# Mutating a nanobody against a WYL domain-containing protein

Target, a WYL domain-containing protein from Arcobacteraceae: MKDLIIAAIDNKNVVEFTYKNDLRVVEPFVIGVTSTGKIALRAYQVGGNSSDSNTIGWKLFTLDKMNNLRVTIDNFTGVREHYNPNDSALNPIYARV

Starting binder, a 125-residue nanobody (VHH): QVQLVESGGGLVQTGGSLRLSCAASGRTSSIGVMGWFRQAPGKEREFVSSIFWSSGTSFYANSVKGRFTISRDNAKNTVYLQMNSLKAEDTAVYYCAAIVGAPYLTLDAEEYDYWGQGTQVTVSS

Predicted structure:
Amino acid sequence: MKDLIIAAIDNKNVVEFTYKNDLRVVEPFVIGVTSTGKIALRAYQVGGNSSDSNTIGWKLFTLDKMNNLRVTIDNFTGVREHYNPNDSALNPIYARV
Amino acid sequence: QVQLVESGGGLVQTGGSLRLSCAASGRTSSIGVMGWFRQAPGKEREFVSSIFWSSGTSFYANSVKGRFTISRDNAKNTVYLQMNSLKAEDTAVYYCAAIVGAPYLTLDAEEYDYWGQGTQVTVSS
């Protein structure tokens, strides 16, 4: 899973997955390790659903809760307001836009 | 229906090269993704590489990056896997697979609609 997400970040492919029973359609920006040692993806959600109050926007997804990952053929620009390429929640960073 | 036929497997020494081919026939206009999986004895089938059919954008498992190259020839409905710098751990049956309809890449072998029969690759020292 990690390798496919790294490739999607490098190629700027939109990805889909199930997270906590909700379909997520996201632009993947940064993959790295959280302070608790989990691999996580910082992504901009553009579609699907969310358990929080805001479906569209910046989310942090832990890979251990992601299922049915699909890399779509659709590309994104890699430009989003408030993108932080030095995401302090992630150390080390494996890949970033 | 789509039929996939692999060829090009064989015995090769460590450090050597092989080129696998997968020819698609039948209703090939619906193919969105083609790719390669492999299965070593006693192991689960694992993702190797795949390519979006329309764009040619390619993806690789980390274990083969820099050594293997996937390419396509749309006119022949054929995908290739060029395997260089072969290692003993590359020994496996290599399977071609295809997804039809909306193109997406996945590591989940169950999501691939069509499979070839497999071709054996054996790397000896």

The site combines a helical stretch near the target's N terminus, including D3, L4, A7 and N11, with a loop running from N68 to I73. The starting binder reaches it mainly through CDR2 and CDR3. Numbering is sequential along each chain and follows no antibody scheme.

Every structure here, and every gain, loss or tie, is computed rather than measured. Each step mutates the parent, meaning the best design so far.

## Step 1: S55N

Binder S55, in CDR2, only grazes target I73. Compared with the parent, the binder carrying S55N shows about the same predicted affinity. The longer N55 does rest against I73, but that contact alone appears to be worth little. The parent is unchanged.

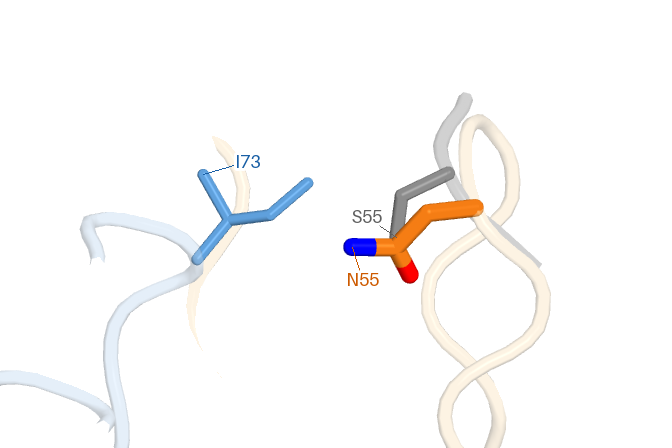
S55N beside target I73, with the old side chain gray, the new one orange and target residues blue. Only one of the repeated predictions is pictured each time, with dashes for its possible hydrogen bonds; the text counts only contacts that most of the models share.

## Step 2: F52W and P103A

Binder F52, in CDR2, lies against target V71, T72 and I73, while P103, in CDR3, touches I73. Together, F52W and P103A are expected to lower affinity. The variant has no reliable pose from which to read contacts. Tryptophan may be too bulky here, but the two effects cannot be separated. Neither mutation is kept.

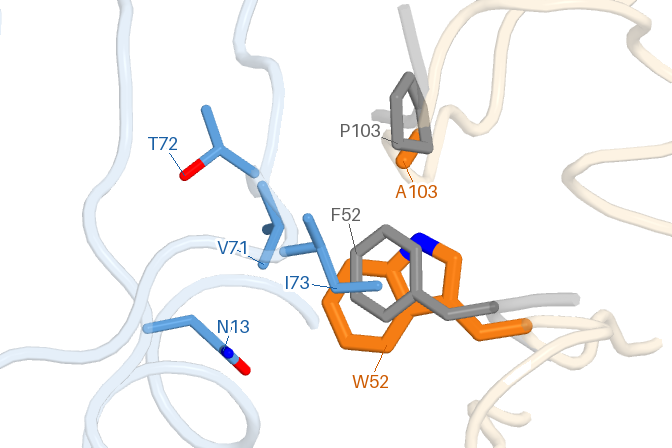
F52W and P103A with target N13, V71, T72 and I73.

## Step 3: T57D

Binder T57, in CDR2, rests on N11 of the target helix. Placed in the parent, T57D seems strongly unfavorable to predicted binding. Its binding position is uncertain. Aspartate removes a methyl group and adds a charge, which may be costly to shield from water at the interface. T57 stays.

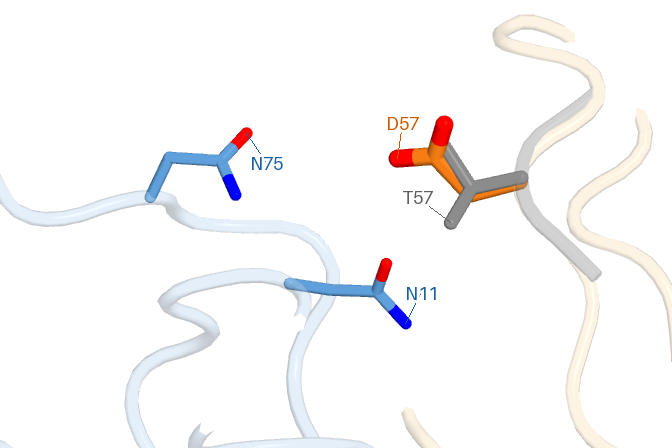
T57D overlaid on the parent's pose, with target N11 and N75.

## Step 4: Y104I and L107E

In the binder's CDR3, Y104 lies against target R70 and L107 against target L4. The predicted outcome for Y104I with L107E is a large loss of affinity. No dependable pose emerges. Removing the aromatic ring beside an arginine could hurt, as could placing a carboxylate beside a leucine, and the pair does not show which matters. Both are dropped.

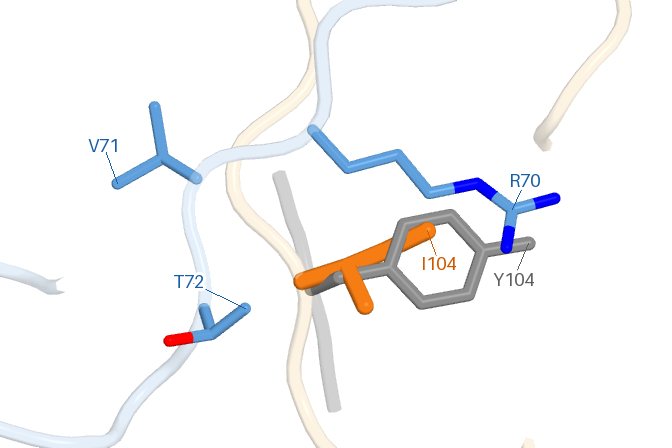
Y104I overlaid on the parent's pose, with target R70, V71 and T72.

## Step 5: S54N

Binder S54, in CDR2, makes only glancing contact with target I73. With the parent as baseline, S54N sharply lowers computed affinity. The variant cannot be placed with confidence, and the faint original contact does not explain so large an effect. S54 stays.

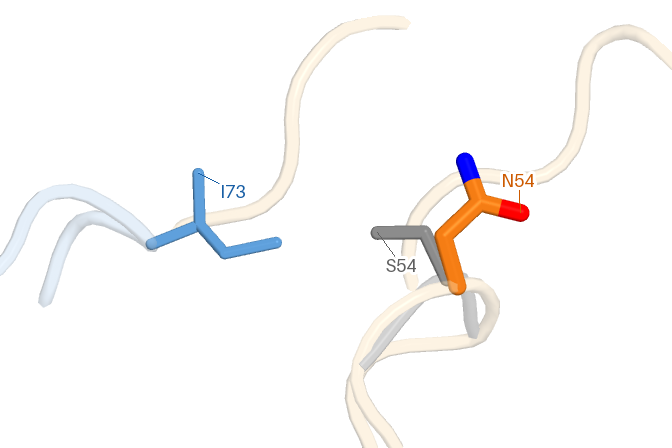
S54N overlaid on the parent's pose, with target I73.

## Step 6: F52M

F52M replaces the binder ring that covers target V71, T72 and I73 with a flexible chain. Relative to the parent, this binder shows a large loss of predicted affinity. Its pose is unresolved. Since methionine is also hydrophobic, the target loop probably needs the flat, rigid shape of the ring as well. F52 stays.

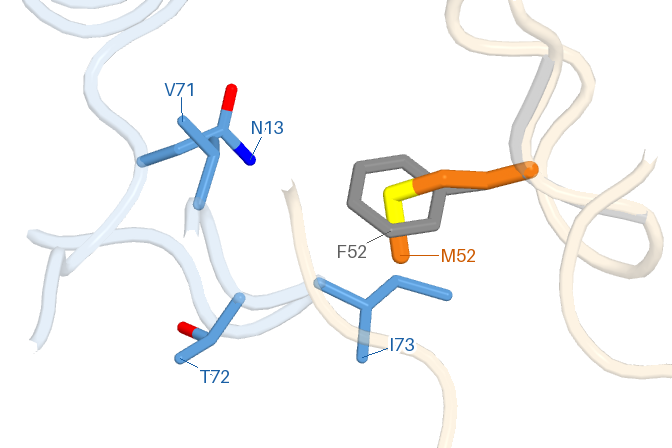
F52M overlaid on the parent's pose, with target N13, V71, T72 and I73.

## Step 7: S55N and P103S

Binder S55 brushes target I73 from CDR2, and P103 leans on it from CDR3. S55N with P103S is expected to raise affinity greatly, and this design becomes the parent.

Both new residues sit against I73, and S103 forms a backbone-to-backbone hydrogen bond with it. Elsewhere in the binder, framework F47 now meets target L4, Y104 hydrogen-bonds to target R70, and L105 settles against target V71. S55N alone is neutral in step 1, so the gain points to P103S, possibly helped by N55. Proline has no backbone NH, and replacing it plausibly lets CDR3 pair more fully with the target's backbone.

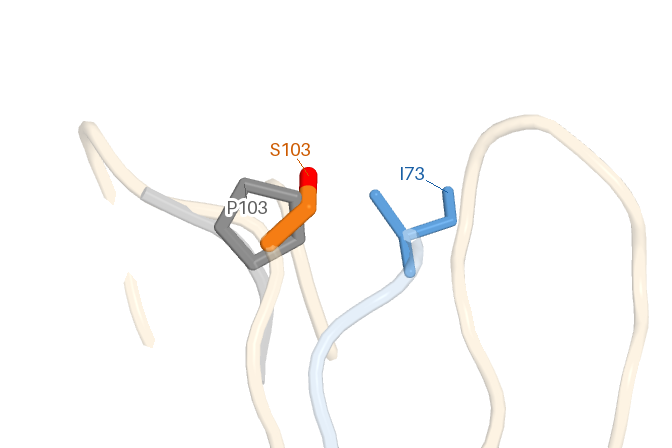
P103S beside target I73.

## Step 8: D108N

Binder D108, in CDR3, is just within reach of target N68. In the parent, D108N appears favorable to modelled binding. N108 is equally marginal in its contact with N68, so the contacts do not explain the gain. Shedding a negative charge at the rim may help. D108N is carried forward.

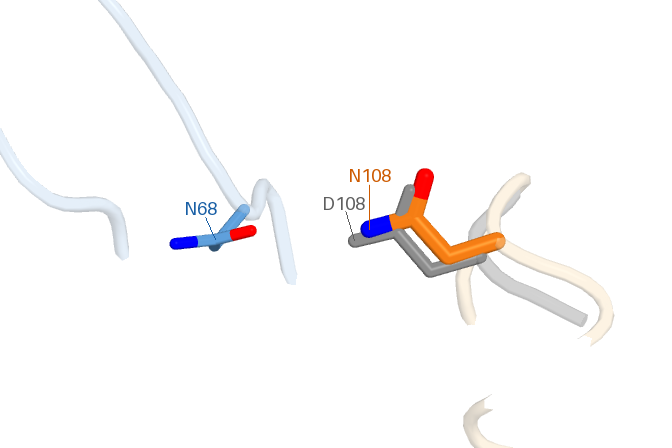
D108N beside target N68.

## Step 9: F52I

F52I puts a branched aliphatic side chain where the binder's ring spans target V71, T72 and I73. The predicted outcome is a loss of affinity.

I52 reaches only I73. Binder F59 gains target D3 but leaves V71, N55 loses its hold on I73, and the S103 backbone bond disappears. The ring at 52 may therefore help position its neighbors. The mutation is dropped.

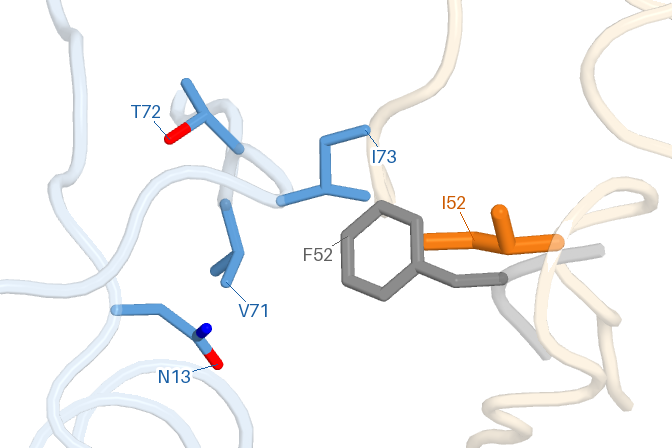
F52I with target N13, V71, T72 and I73.

## Step 10: V100T

Binder V100, in CDR3, has no persistent contact with the target. Against the parent, V100T keeps computed affinity near baseline. T100 also stays clear of the target, which likely explains why a polar residue of similar shape matters so little. The parent retains V100.

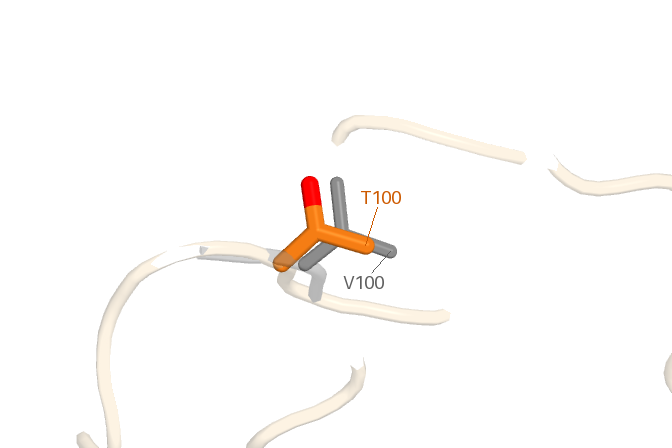
V100T, with no target residue near enough to draw.

## Step 11: L105I

Binder L105, in CDR3, touches target L4 and V71 and shares a backbone hydrogen bond with V71. Compared with the parent, the binder carrying L105I shows a gain in predicted affinity.

I105 keeps the hydrogen bond and the L4 contact but no longer packs against V71, so added contact is not the explanation. Its β-branched side chain may favor the extended backbone that pairs with the target loop. L105I joins the parent.

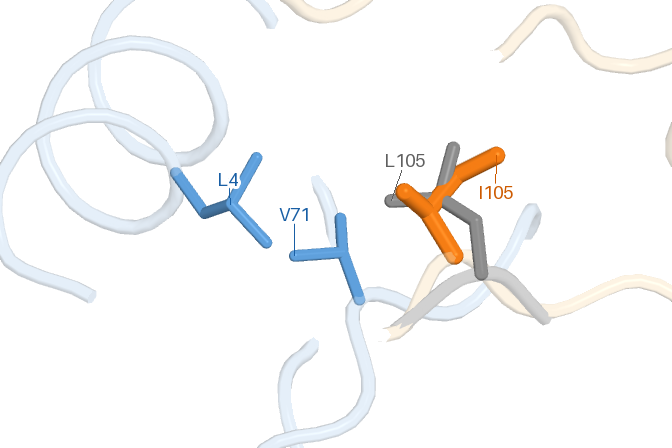
L105I with target L4 and V71.

## Step 12: L107F

Binder L107 now nestles against target M1 and L4. L107F is expected to lower affinity. F107 holds L4 but loses M1, and binder I105 also comes away from L4. The larger, stiffer ring probably fits poorly among the side chains gathered there. L107 stays.

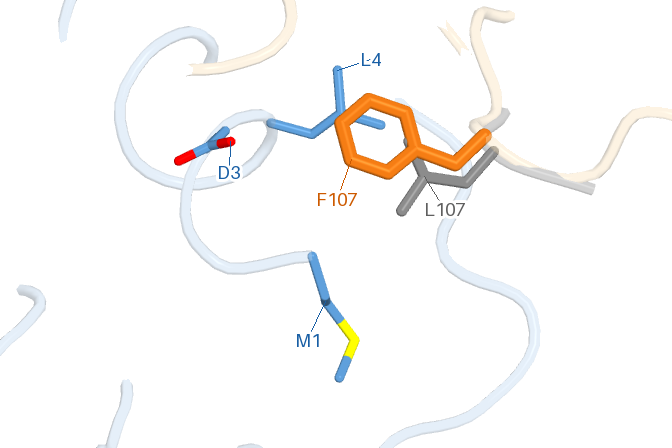
L107F with target M1, D3 and L4.

## Step 13: F59G and L107I

Binder F59, in CDR2, bridges the target's helix and loop through L4, A7 and V71, while L107 touches M1 and L4. Introduced together, F59G and L107I seem highly unfavorable to predicted binding.

G59 retains only a trace of contact with L4, whereas I107 keeps both partners. Loss of the bridging ring is the likelier cause, although neither mutation is tested alone. Both are discarded.

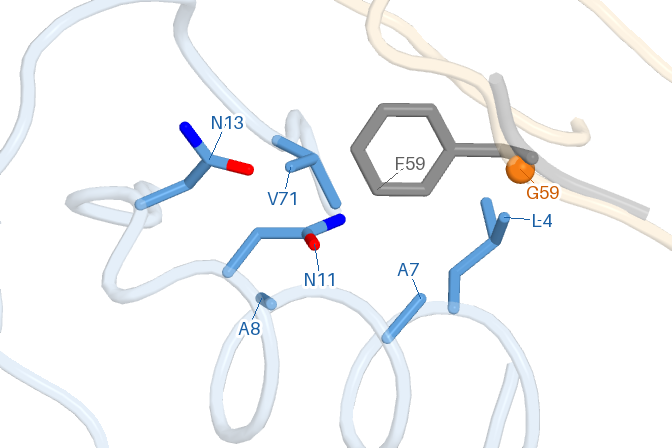
F59G with target L4, A7, A8, N11, N13 and V71.

## Step 14: S54E

Binder S54 still only skims target I73. For S54E, the predicted outcome is essentially no change in affinity. E54 lies against I73 while binder I105 loses target L4, so the two effects may cancel. The contacts leave open why glutamate is tolerated when asparagine, in an earlier parent, is not. S54 is retained.

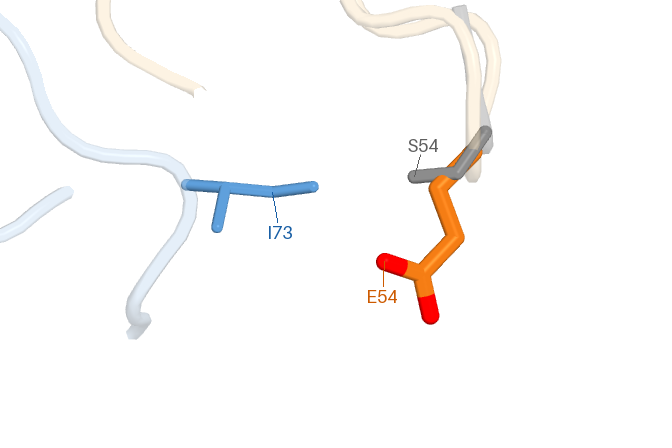
S54E beside target I73.

## Step 15: F52L

In the current parent, binder F52 covers target T72 and I73. From that baseline, F52L greatly lowers modelled affinity. L52 touches only I73, and binder S103 loses its backbone bond to that residue. As with isoleucine, an aliphatic side chain seems unable to support the arrangement around the loop. F52 stays.

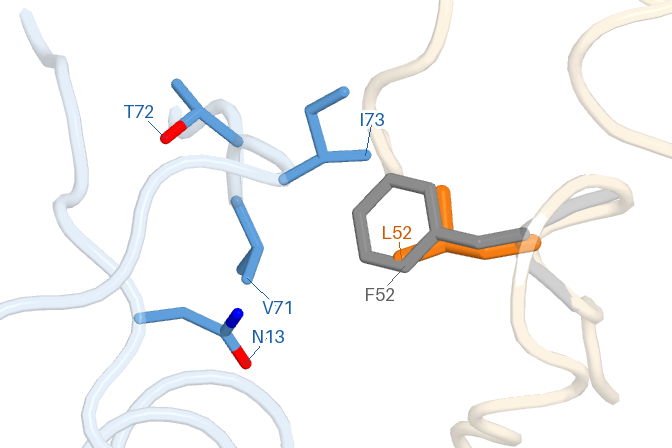
F52L with target N13, V71, T72 and I73.

## Step 16: F52Y

F52Y adds a hydroxyl to the binder ring lying on target T72 and I73. Compared with the parent, the variant shows a loss of predicted affinity.

Y52 keeps both contacts and adds hydrogen bonds to the backbone of target V71 and T72. The contacts alone do not account for the loss, but the new bonds may fail to repay the cost of stripping water from the hydroxyl. The parent is unchanged.

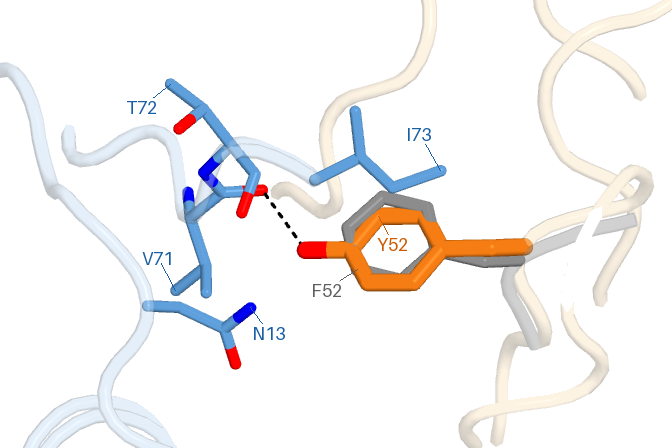
F52Y with target N13, V71, T72 and I73.

## Step 17: F52M and Y104W

Binder F52 contacts target T72 and I73, while Y104 both lies against target R70 and hydrogen-bonds to it. F52M with Y104W is expected to lower affinity sharply.

Both new side chains keep their packing partners, but W104 lacks the hydrogen bond. F52M alone gives a large predicted loss in step 6 and could suffice here, leaving the effect of Y104W uncertain. Neither is kept.

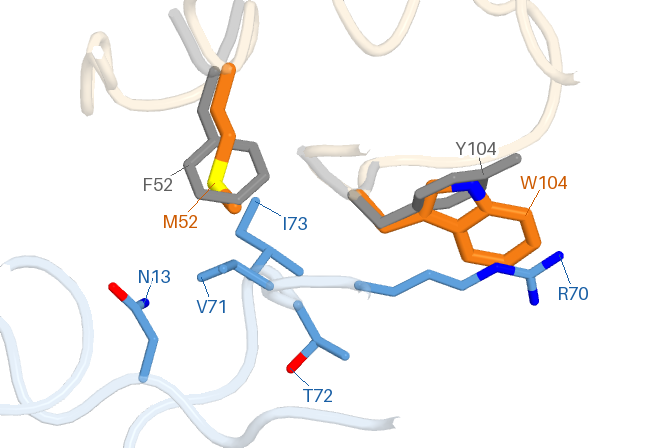
F52M and Y104W with target N13, R70, V71, T72 and I73.

## Step 18: F59L and S103Y

Binder F59 touches target L4, A7 and V71, and S103 holds target I73 through packing and a backbone bond. The predicted outcome for F59L with S103Y is a loss of affinity.

L59 and Y103 preserve all these contacts, but binder I105 loses target L4. A smaller residue at 59 may fill the space less well, or a larger one at 103 may shift CDR3. The cause is unresolved, and the parent stands.

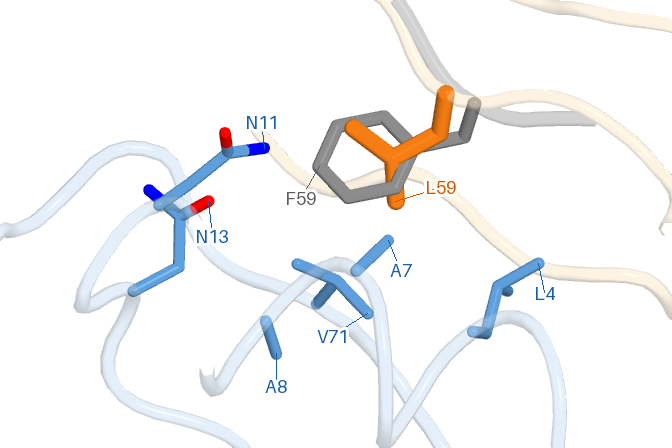
F59L with target L4, A7, A8, N11, N13 and V71.

## The final design and what the target wants

The best design, from step 11, carries S55N, P103S, L105I and D108N: QVQLVESGGGLVQTGGSLRLSCAASGRTSSIGVMGWFRQAPGKEREFVSSIFWSNGTSFYANSVKGRFTISRDNAKNTVYLQMNSLKAEDTAVYYCAAIVGASYITLNAEEYDYWGQGTQVTVSS

Its predicted binding is far better than that of the starting nanobody, and its interface is modelled with confidence.

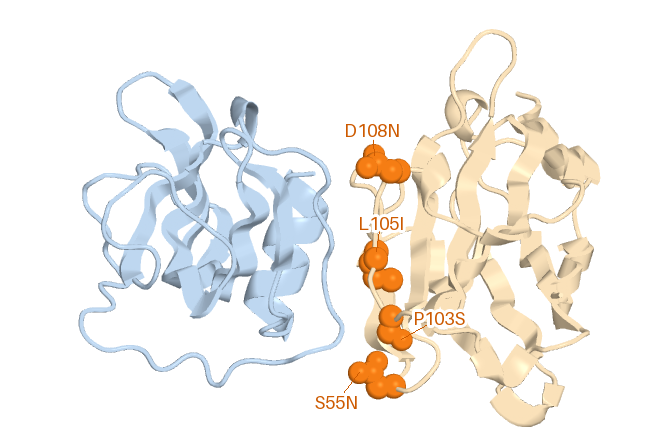
The final complex, with the target pale blue, the binder pale orange and side chains that differ from the start as orange spheres.

The predictions favor a CDR3 that pairs its backbone with the target loop, from binder 103 to target I73 and from binder 105 to target V71. Serine is preferred over proline at 103, with N55 alongside, and isoleucine over leucine at 105. Binder Y104 and E111 engage target R70 through a hydrogen bond and a salt bridge, respectively, and framework N62 hydrogen-bonds to target D3, though no step isolates these contributions.

They also favor closely fitted hydrophobic side chains. Phenylalanine at binder 52 outperforms every replacement tried. Around target L4, the best design gathers F47, F59, I105 and L107, with F59 spanning helix and loop. At the rim, neutral asparagine is preferred to aspartate at binder 108.

The predictions argue against aliphatic residues or tyrosine at binder 52, phenylalanine at 107, aspartate at 57 and asparagine at 54. Shrinking F59 or putting a charge at 107 also looks unfavorable, although that evidence comes only from paired mutations. An extra contact or hydrogen bond does not by itself raise predicted affinity, and shape and backbone pairing appear to be the better guides.